# Side-chain edits in a minibinder against 2-hydroxychromene-2-carboxylate isomerase

Target, bacterial 2-hydroxychromene-2-carboxylate isomerase: MATLELFYDFVSPYSYFASTRVEALAARTGATLRFRPFLLGGVLKATDNKAPADTPAKYAHLKVDTARWAKRLGVPFRFPTVHPFSTVLAMRCALAAEVRGQLVPFTHAAFRAAWAEDRDLTKPEVLAGIASSVGLDGPALVAAAPDFKAALVANTEEAVRRGSFGAPSLFVGDELFVGNDRLDFVEEALRGA

Starting minibinder, 63 residues: GLATAFLILELFVGDNPEAEKLSDEELARRMREEFRREGLDSSGFSDEEIVRAVREMFRRFRR

The two are predicted to dock like this:
Amino acid sequence: MATLELFYDFVSPYSYFASTRVEALAARTGATLRFRPFLLGGVLKATDNKAPADTPAKYAHLKVDTARWAKRLGVPFRFPTVHPFSTVLAMRCALAAEVRGQLVPFTHAAFRAAWAEDRDLTKPEVLAGIASSVGLDGPALVAAAPDFKAALVANTEEAVRRGSFGAPSLFVGDELFVGNDRLDFVEEALRGA
Amino acid sequence: GLATAFLILELFVGDNPEAEKLSDEELARRMREEFRREGLDSSGFSDEEIVRAVREMFRRFRR
Repeated sequence: MATLELFYDFVSPYSYFASTRVEALAARTGATLRFRPFLLGGVLKATDNKAPADTPAKYAHLKVDTARWAKRLGVPFRFPTVHPFSTVLAMRCALAAEVRGQLVPFTHAAFRAAWAEDRDLTKPEVLAGIASSVGLDGPALVAAAPDFKAALVANTEEAVRRGSFGAPSLFVGDELFVGNDRLDFVEEALRGA
Repeated sequence: GLATAFLILELFVGDNPEAEKLSDEELARRMREEFRREGLDSSGFSDEEIVRAVREMFRRFRR
């Protein structure tokens, strides 16, 4: 049985798109799916890669390209008023939600909040509301987030060691695919496993 | 290593938005304290390198 891992950061619109697709992909291929929070900023620095926001032409195109993808996928989408935004608290909240058995519902709610509802994920009260919406004690989850700094660093360092240079990063076993636009290749790899 | 230092820096910036208003000297001091707390030796970086990295990180998250 093959394992599909999705490394993601809430700041990444392509991570949002991939997150809407990987459960169905895993189901139709019989793969075991794991959601893996990490920090895109750390990955980019470790690999000497530049964020699209550092190149005006790339960033202008990102806004066009993400709108095209959202339309094709039929997912709710609104480019955030403030982007990029820090996700260090939100990603630790995702790890806290994981210990509480709600990683996947929290992940979906947080992606929608950022990329469909233009909500500010840097705010503890926003994250508490997201956590409450998936059945968690929101304030307690946010208060627990500091405990997950080491885990978040470890996930980010693991992704870099395994060759990640961007988000989303998908692994079929040891085989890396980077980008929402690579899921057809991910499916091929899962079927050949 | 460098990737770990950058992650600590990113965590610091995200958790301490008010630090953007600090002088370069104070920011370097605060950041070295944070590296020390996390067990990372920062002696291989100049104050100027640390400050430049932190200021770039603050700019990134204000877009």

The site combined helices and loops of the target. From the binder's first helix, F6 lay against target G41, G42 and K45, while L7 and L11 covered a largely nonpolar patch around target L39, V88 and V153. Binder T4 hydrogen-bonded to target E157, and salt bridges joined binder D15 to target R92, binder E34 and E38 to target K149, and binder R60 to target D54. In the binder's tail, F61 rested on a target loop.

All structures and binding outcomes described here were computed, not measured.

## Round 1: F6->L and F61->T

The mutant carried F6->L and F61->T; predicted binding was greatly diminished relative to the starting design, the first parent. Binder F6 had covered target G41, G42 and K45, and binder F61 had met target F85 and S86. The variant could not be placed reliably, perhaps for lack of aromatic surface, although neither edit was tested alone.

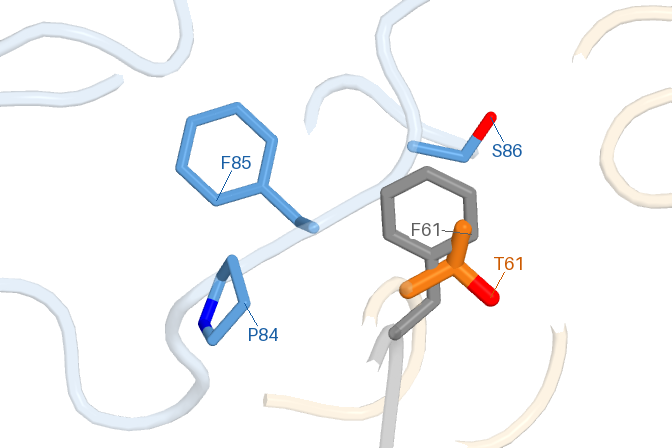
F61->T overlaid on the parent's pose, with the old side chain gray, the new one orange, and target P84, F85 and S86 blue. These views use one predicted model apiece and draw its polar contacts as dashes; the description keeps to bonds found in a majority of the models.

## Round 2: E10->H and R63->S

In this model, E10->H with R63->S appeared to leave the binder far worse at binding than the parent. In the first helix, E10 had touched target V88 and hydrogen-bonded to the backbone of target G42, while the terminal R63 had bonded to the backbone of target A53. No dependable pose emerged to separate the two effects.

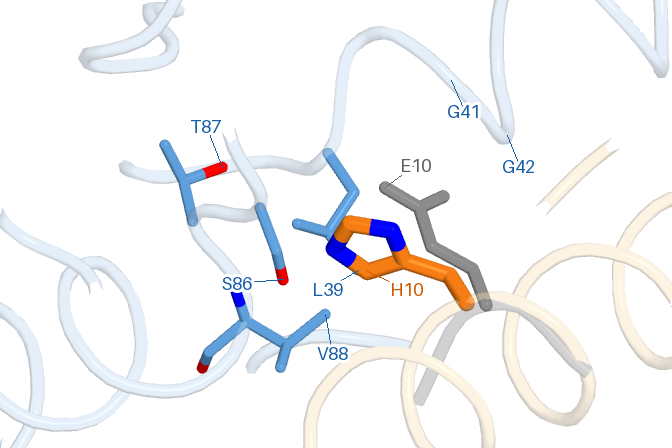
E10->H overlaid on the parent's pose, near target G41, G42 and V88.

## Round 3: E10->R and F61->I

In our computational screen, E10->R with F61->I was predicted to weaken binding sharply. One edit reversed a charge beside target G42 and V88, and the other removed the ring lying against target F85. Either could have accounted for the uncertain placement of the binder.

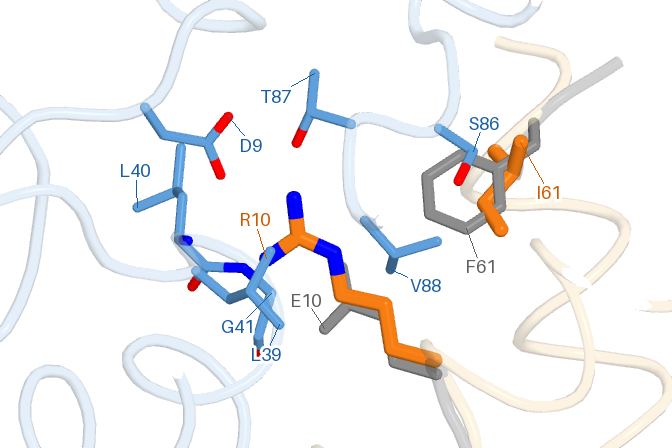
E10->R and F61->I overlaid on the parent's pose, near target L39, G41, S86 and V88.

## Round 4: G14->S

The mutant carried G14->S; modelled binding was diminished. In the parent's first helix, G14 had only grazed target S86 and V88. Serine gave no well-defined complex, possibly because its polar hydroxyl was a poor neighbour for the valine.

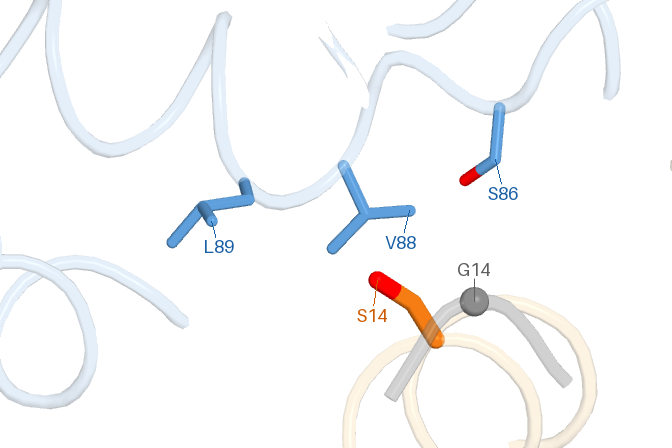
G14->S beside target S86, V88 and L89.

## Round 5: E10->D

In this model, E10->D appeared to make the design a much poorer binder, with no settled position on the target. Aspartate kept the charge but was one methylene shorter. This suggested that glutamate's reach toward target G42 and V88 mattered, and that negative charge alone was insufficient.

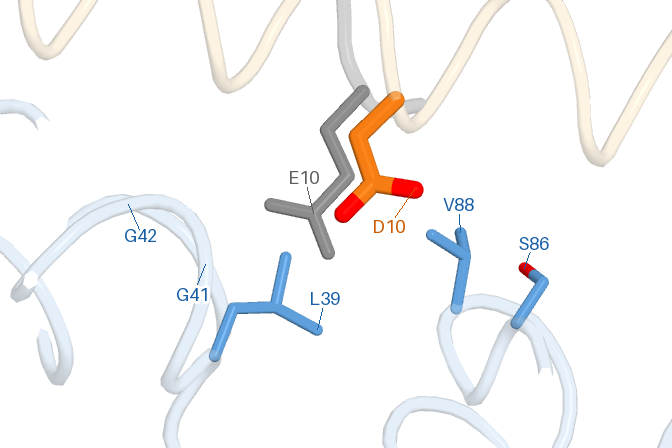
E10->D beside target L39, G42 and V88.

## Round 6: R60->L and F61->I

Together, R60->L and F61->I were predicted to weaken binding severely. Leucine could not supply the salt bridge that R60, in the binder's fourth helix, had made with target D54. Isoleucine lacked the flat face that F61 had offered to target F85 and S86. The resulting pose was unreliable, and each edit's share remained unknown.

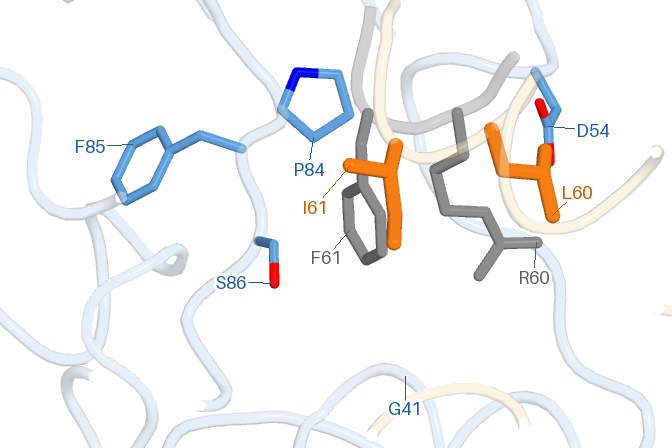
R60->L and F61->I with target D54, P84, F85 and S86.

## Round 7: L11->A and E38->Q

The mutant combined L11->A and E38->Q; computed binding fell steeply. Binder L11 had nestled against target V88, R92 and K149, and E38 in the third helix had paired with that same lysine. Reduced nonpolar bulk, the missing charge or both may explain why no convincing complex was found.

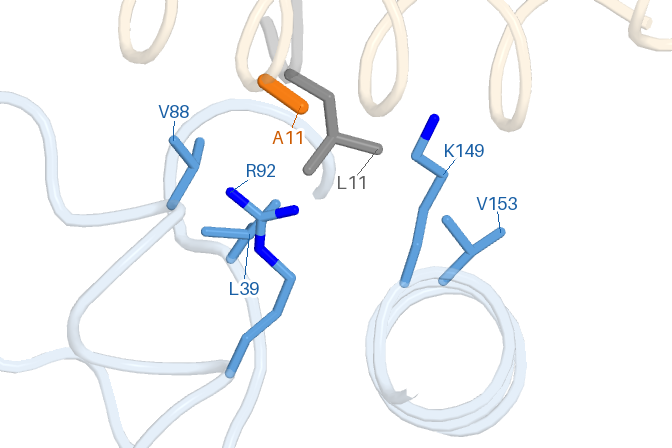
L11->A overlaid on the parent's pose, among target V88, R92 and K149.

## Round 8: R63->E

In this model, R63->E appeared to leave the binder far less able to bind, and its placement became doubtful. The parent's arginine had hydrogen-bonded to the backbone of target A53. Glutamate could not act as a donor in its place, and its negative charge may also have been unwelcome near target D54.

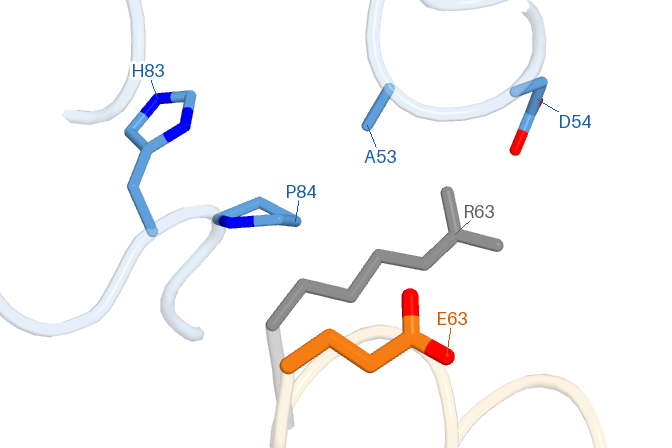
R63->E near target A53, D54, H83 and P84.

## Round 9: L11->M

In our computational screen, L11->M was predicted to strengthen binding. Leucine had contacted target V88, R92 and K149; methionine kept V88 and K149, gave up R92, and reached target L39 and L152. Its longer, unbranched side chain probably fitted further into this nonpolar patch. The variant became the parent.

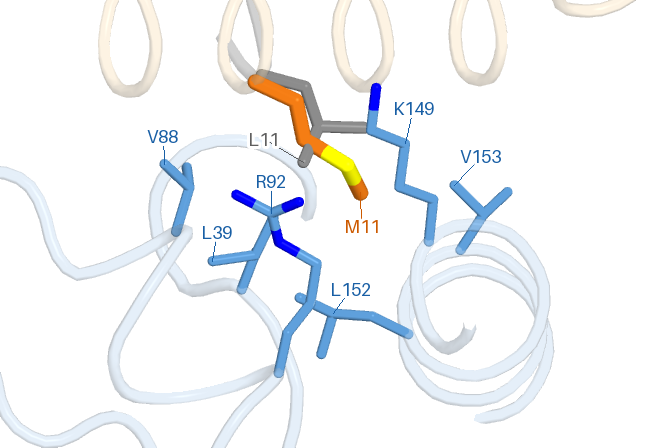
L11->M among target L39, V88, R92, K149 and L152.

## Round 10: L7->N and R62->V

The mutant carried L7->N and R62->V; predicted binding dropped far below that of the new parent, with no trustworthy pose. Binder L7 had sat against target L39, G42, V153 and T156, whereas R62 in the tail had merely brushed target V82. A polar amide in the nonpolar patch seemed a plausible cause, but this pairing could not establish it.

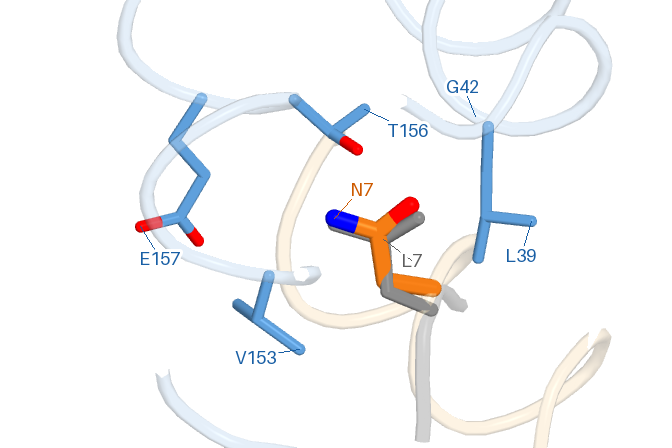
L7->N among target L39, G42, V153 and T156.

## Round 11: M11->E

In this model, M11->E appeared to make binding much worse. Methionine had been surrounded by target L39, V88, K149 and L152, and the glutamate variant found no clear binding position. The cost of burying a carboxylate probably outweighed any attraction to the nearby lysine.

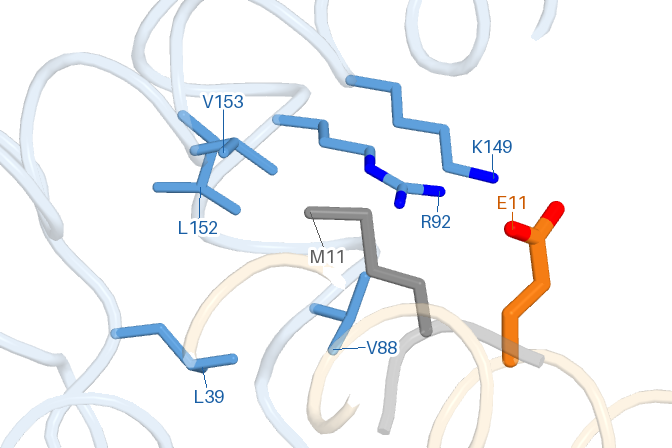
M11->E among target L39, V88, K149 and L152.

## Round 12: F6->S and E10->M

The pair F6->S and E10->M was predicted to weaken binding greatly. In this parent, binder F6 leaned on target K45 and binder E10 on target V88. Serine removed most of a packing surface and methionine removed a charge, but the modelled complex was too uncertain to show which mattered.

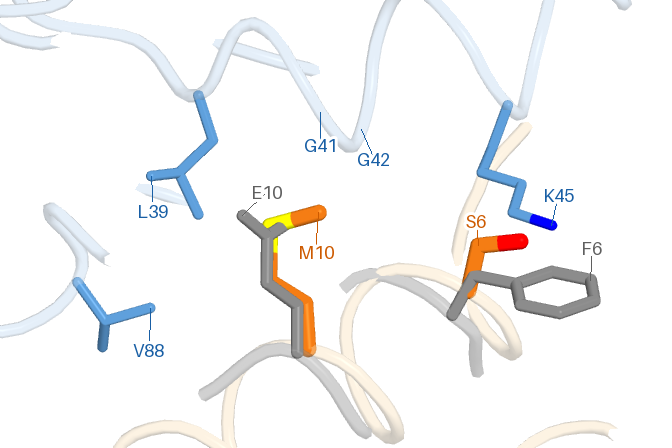
F6->S and E10->M with target G41, G42, K45 and V88.

## Round 13: R62->L

The mutant carried R62->L; predicted binding was roughly preserved. Arginine had made only glancing contact with target V82, and leucine made no lasting contact, consistent with a peripheral position. Elsewhere, binder M11 lost touch with target L152. The edit was not carried forward.

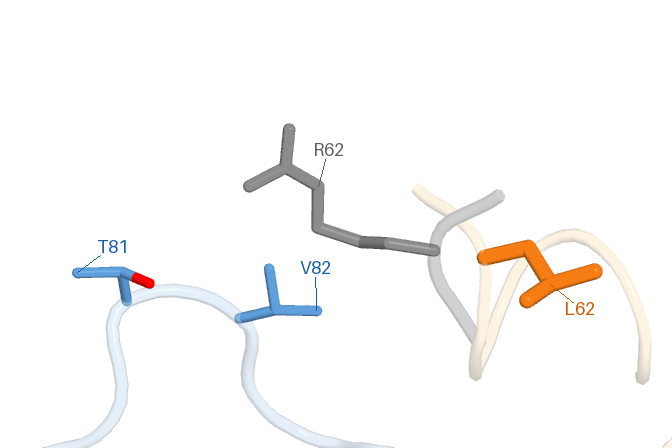
R62->L near target T81 and V82.

## Round 14: G14->A and L40->I

In this model, G14->A with L40->I appeared to leave the binder better at binding the target. Where glycine had skimmed target S86 and V88, alanine set a methyl group against V88. Binder position 40, in a loop, had no persistent target contact before or after. New packing also appeared between binder L2 and target K45, binder M11 and target V153, and binder E38 and target K149. The added methyl offered a reasonable explanation, although an indirect effect of I40 could not be excluded. Both edits entered the parent.

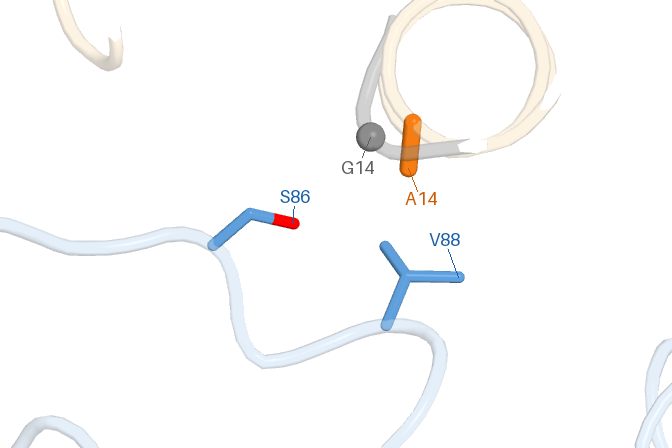
G14->A beside target S86 and V88.

## Round 15: M11->R

In our computational screen, M11->R was predicted to weaken binding drastically. Methionine had engaged target V88, K149, L152 and V153, while arginine yielded no credible pose. With both charges now disfavoured here, the patch seemed to need a nonpolar occupant. Target R92 and K149 may also have repelled the arginine.

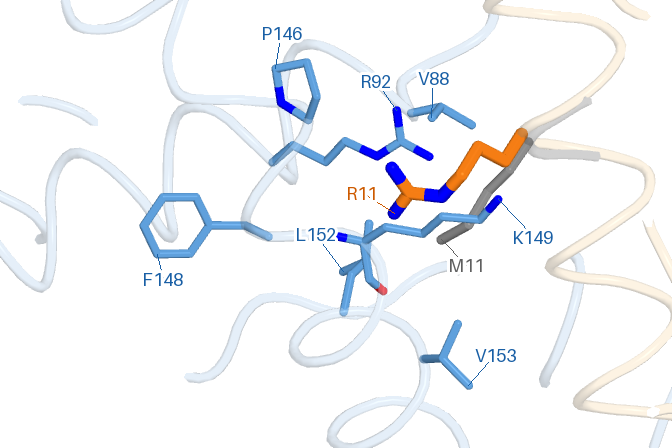
M11->R overlaid on the parent's pose, among target V88, R92, K149, L152 and V153.

## Round 16: A3->L

The mutant carried A3->L; modelled binding was enhanced. Near the start of the first helix, alanine had touched only target A46, whereas leucine also reached target G42, E157 and V160. Binder L2 lost its contact with target K45, binder L7 its contact with target G42, and binder R63 a salt bridge with target D120. The broader packing apparently outweighed these losses, and the edit was kept.

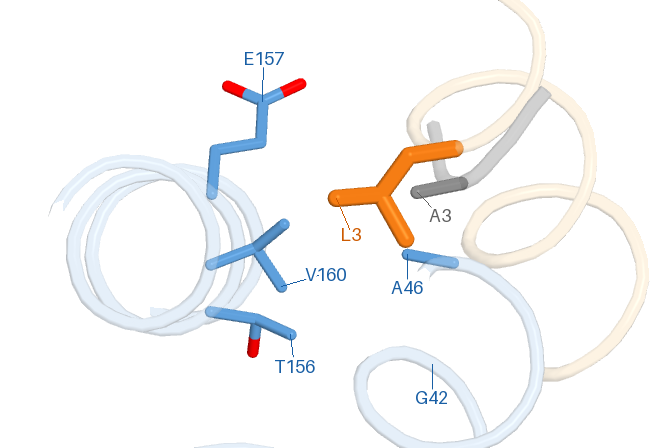
A3->L among target G42, A46, E157 and V160.

## Round 17: L7->T

In this model, L7->T appeared to leave the binder far worse at binding than the parent. Leucine had pressed against target L39, V153 and T156, but threonine only just reached these residues and target G42. The shorter, more polar side chain probably left the patch underfilled.

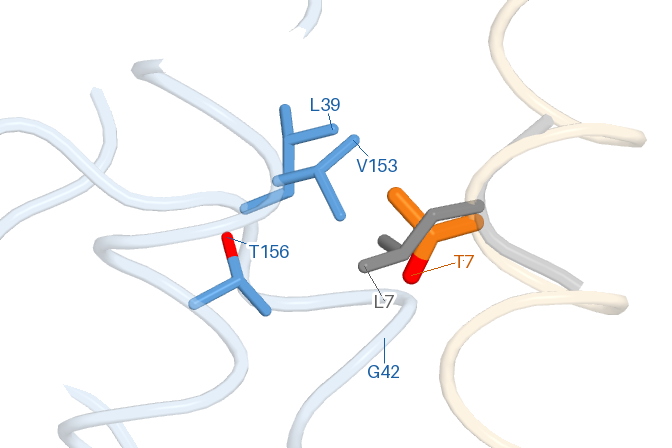
L7->T among target L39, G42, V153 and T156.

## The final design and what the predictions favoured

The best design came from round 16 and carried A3->L, L11->M, G14->A and L40->I. Its interface was modelled with confidence, and it was predicted to bind far better than the starting design.

Final sequence: GLLTAFLILEMFVADNPEAEKLSDEELARRMREEFRREGIDSSGFSDEEIVRAVREMFRRFRR

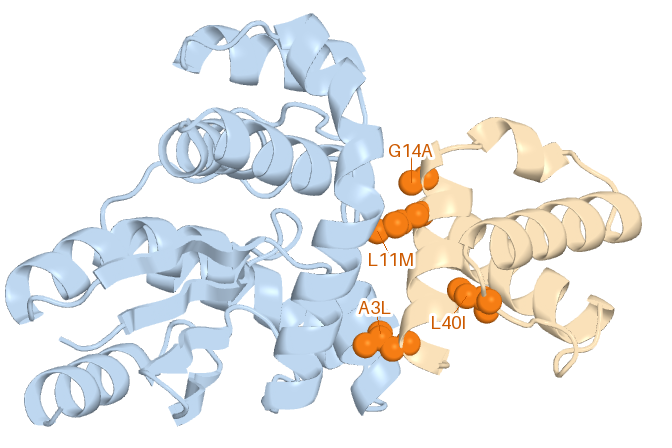
The whole final complex, with the target pale blue, the binder pale orange, and side chains that differ from the start as orange spheres.

The predictions favoured a first helix with well-fitted nonpolar side chains: leucine at position 3 against target A46 and V160, leucine at 7 against target L39, V153 and T156, and methionine at 11 against target V88, L152 and V153. Alanine at 14 added packing on target V88, though it was tested only alongside L40->I.

Around this core, the favoured binder kept a full-length glutamate at 10 and aromatic rings at 6 and 61, which faced target K45 and F85 respectively. The rings were replaced only in paired edits, so their individual worth remained uncertain. The binder also retained the hydrogen bond from T4 to target E157 and its complementary charges: D15 opposite target R92, E34 and E38 opposite target K149, and R60 opposite target D54.

On the binder, the predictions argued against a charge at 11, a short polar side chain at 7, aspartate at 10, serine at 14 and glutamate at 63, even though R63 made no steady contact in the final complex. Overall, they favoured filling the target's nonpolar surface more completely while keeping the surrounding charges matched.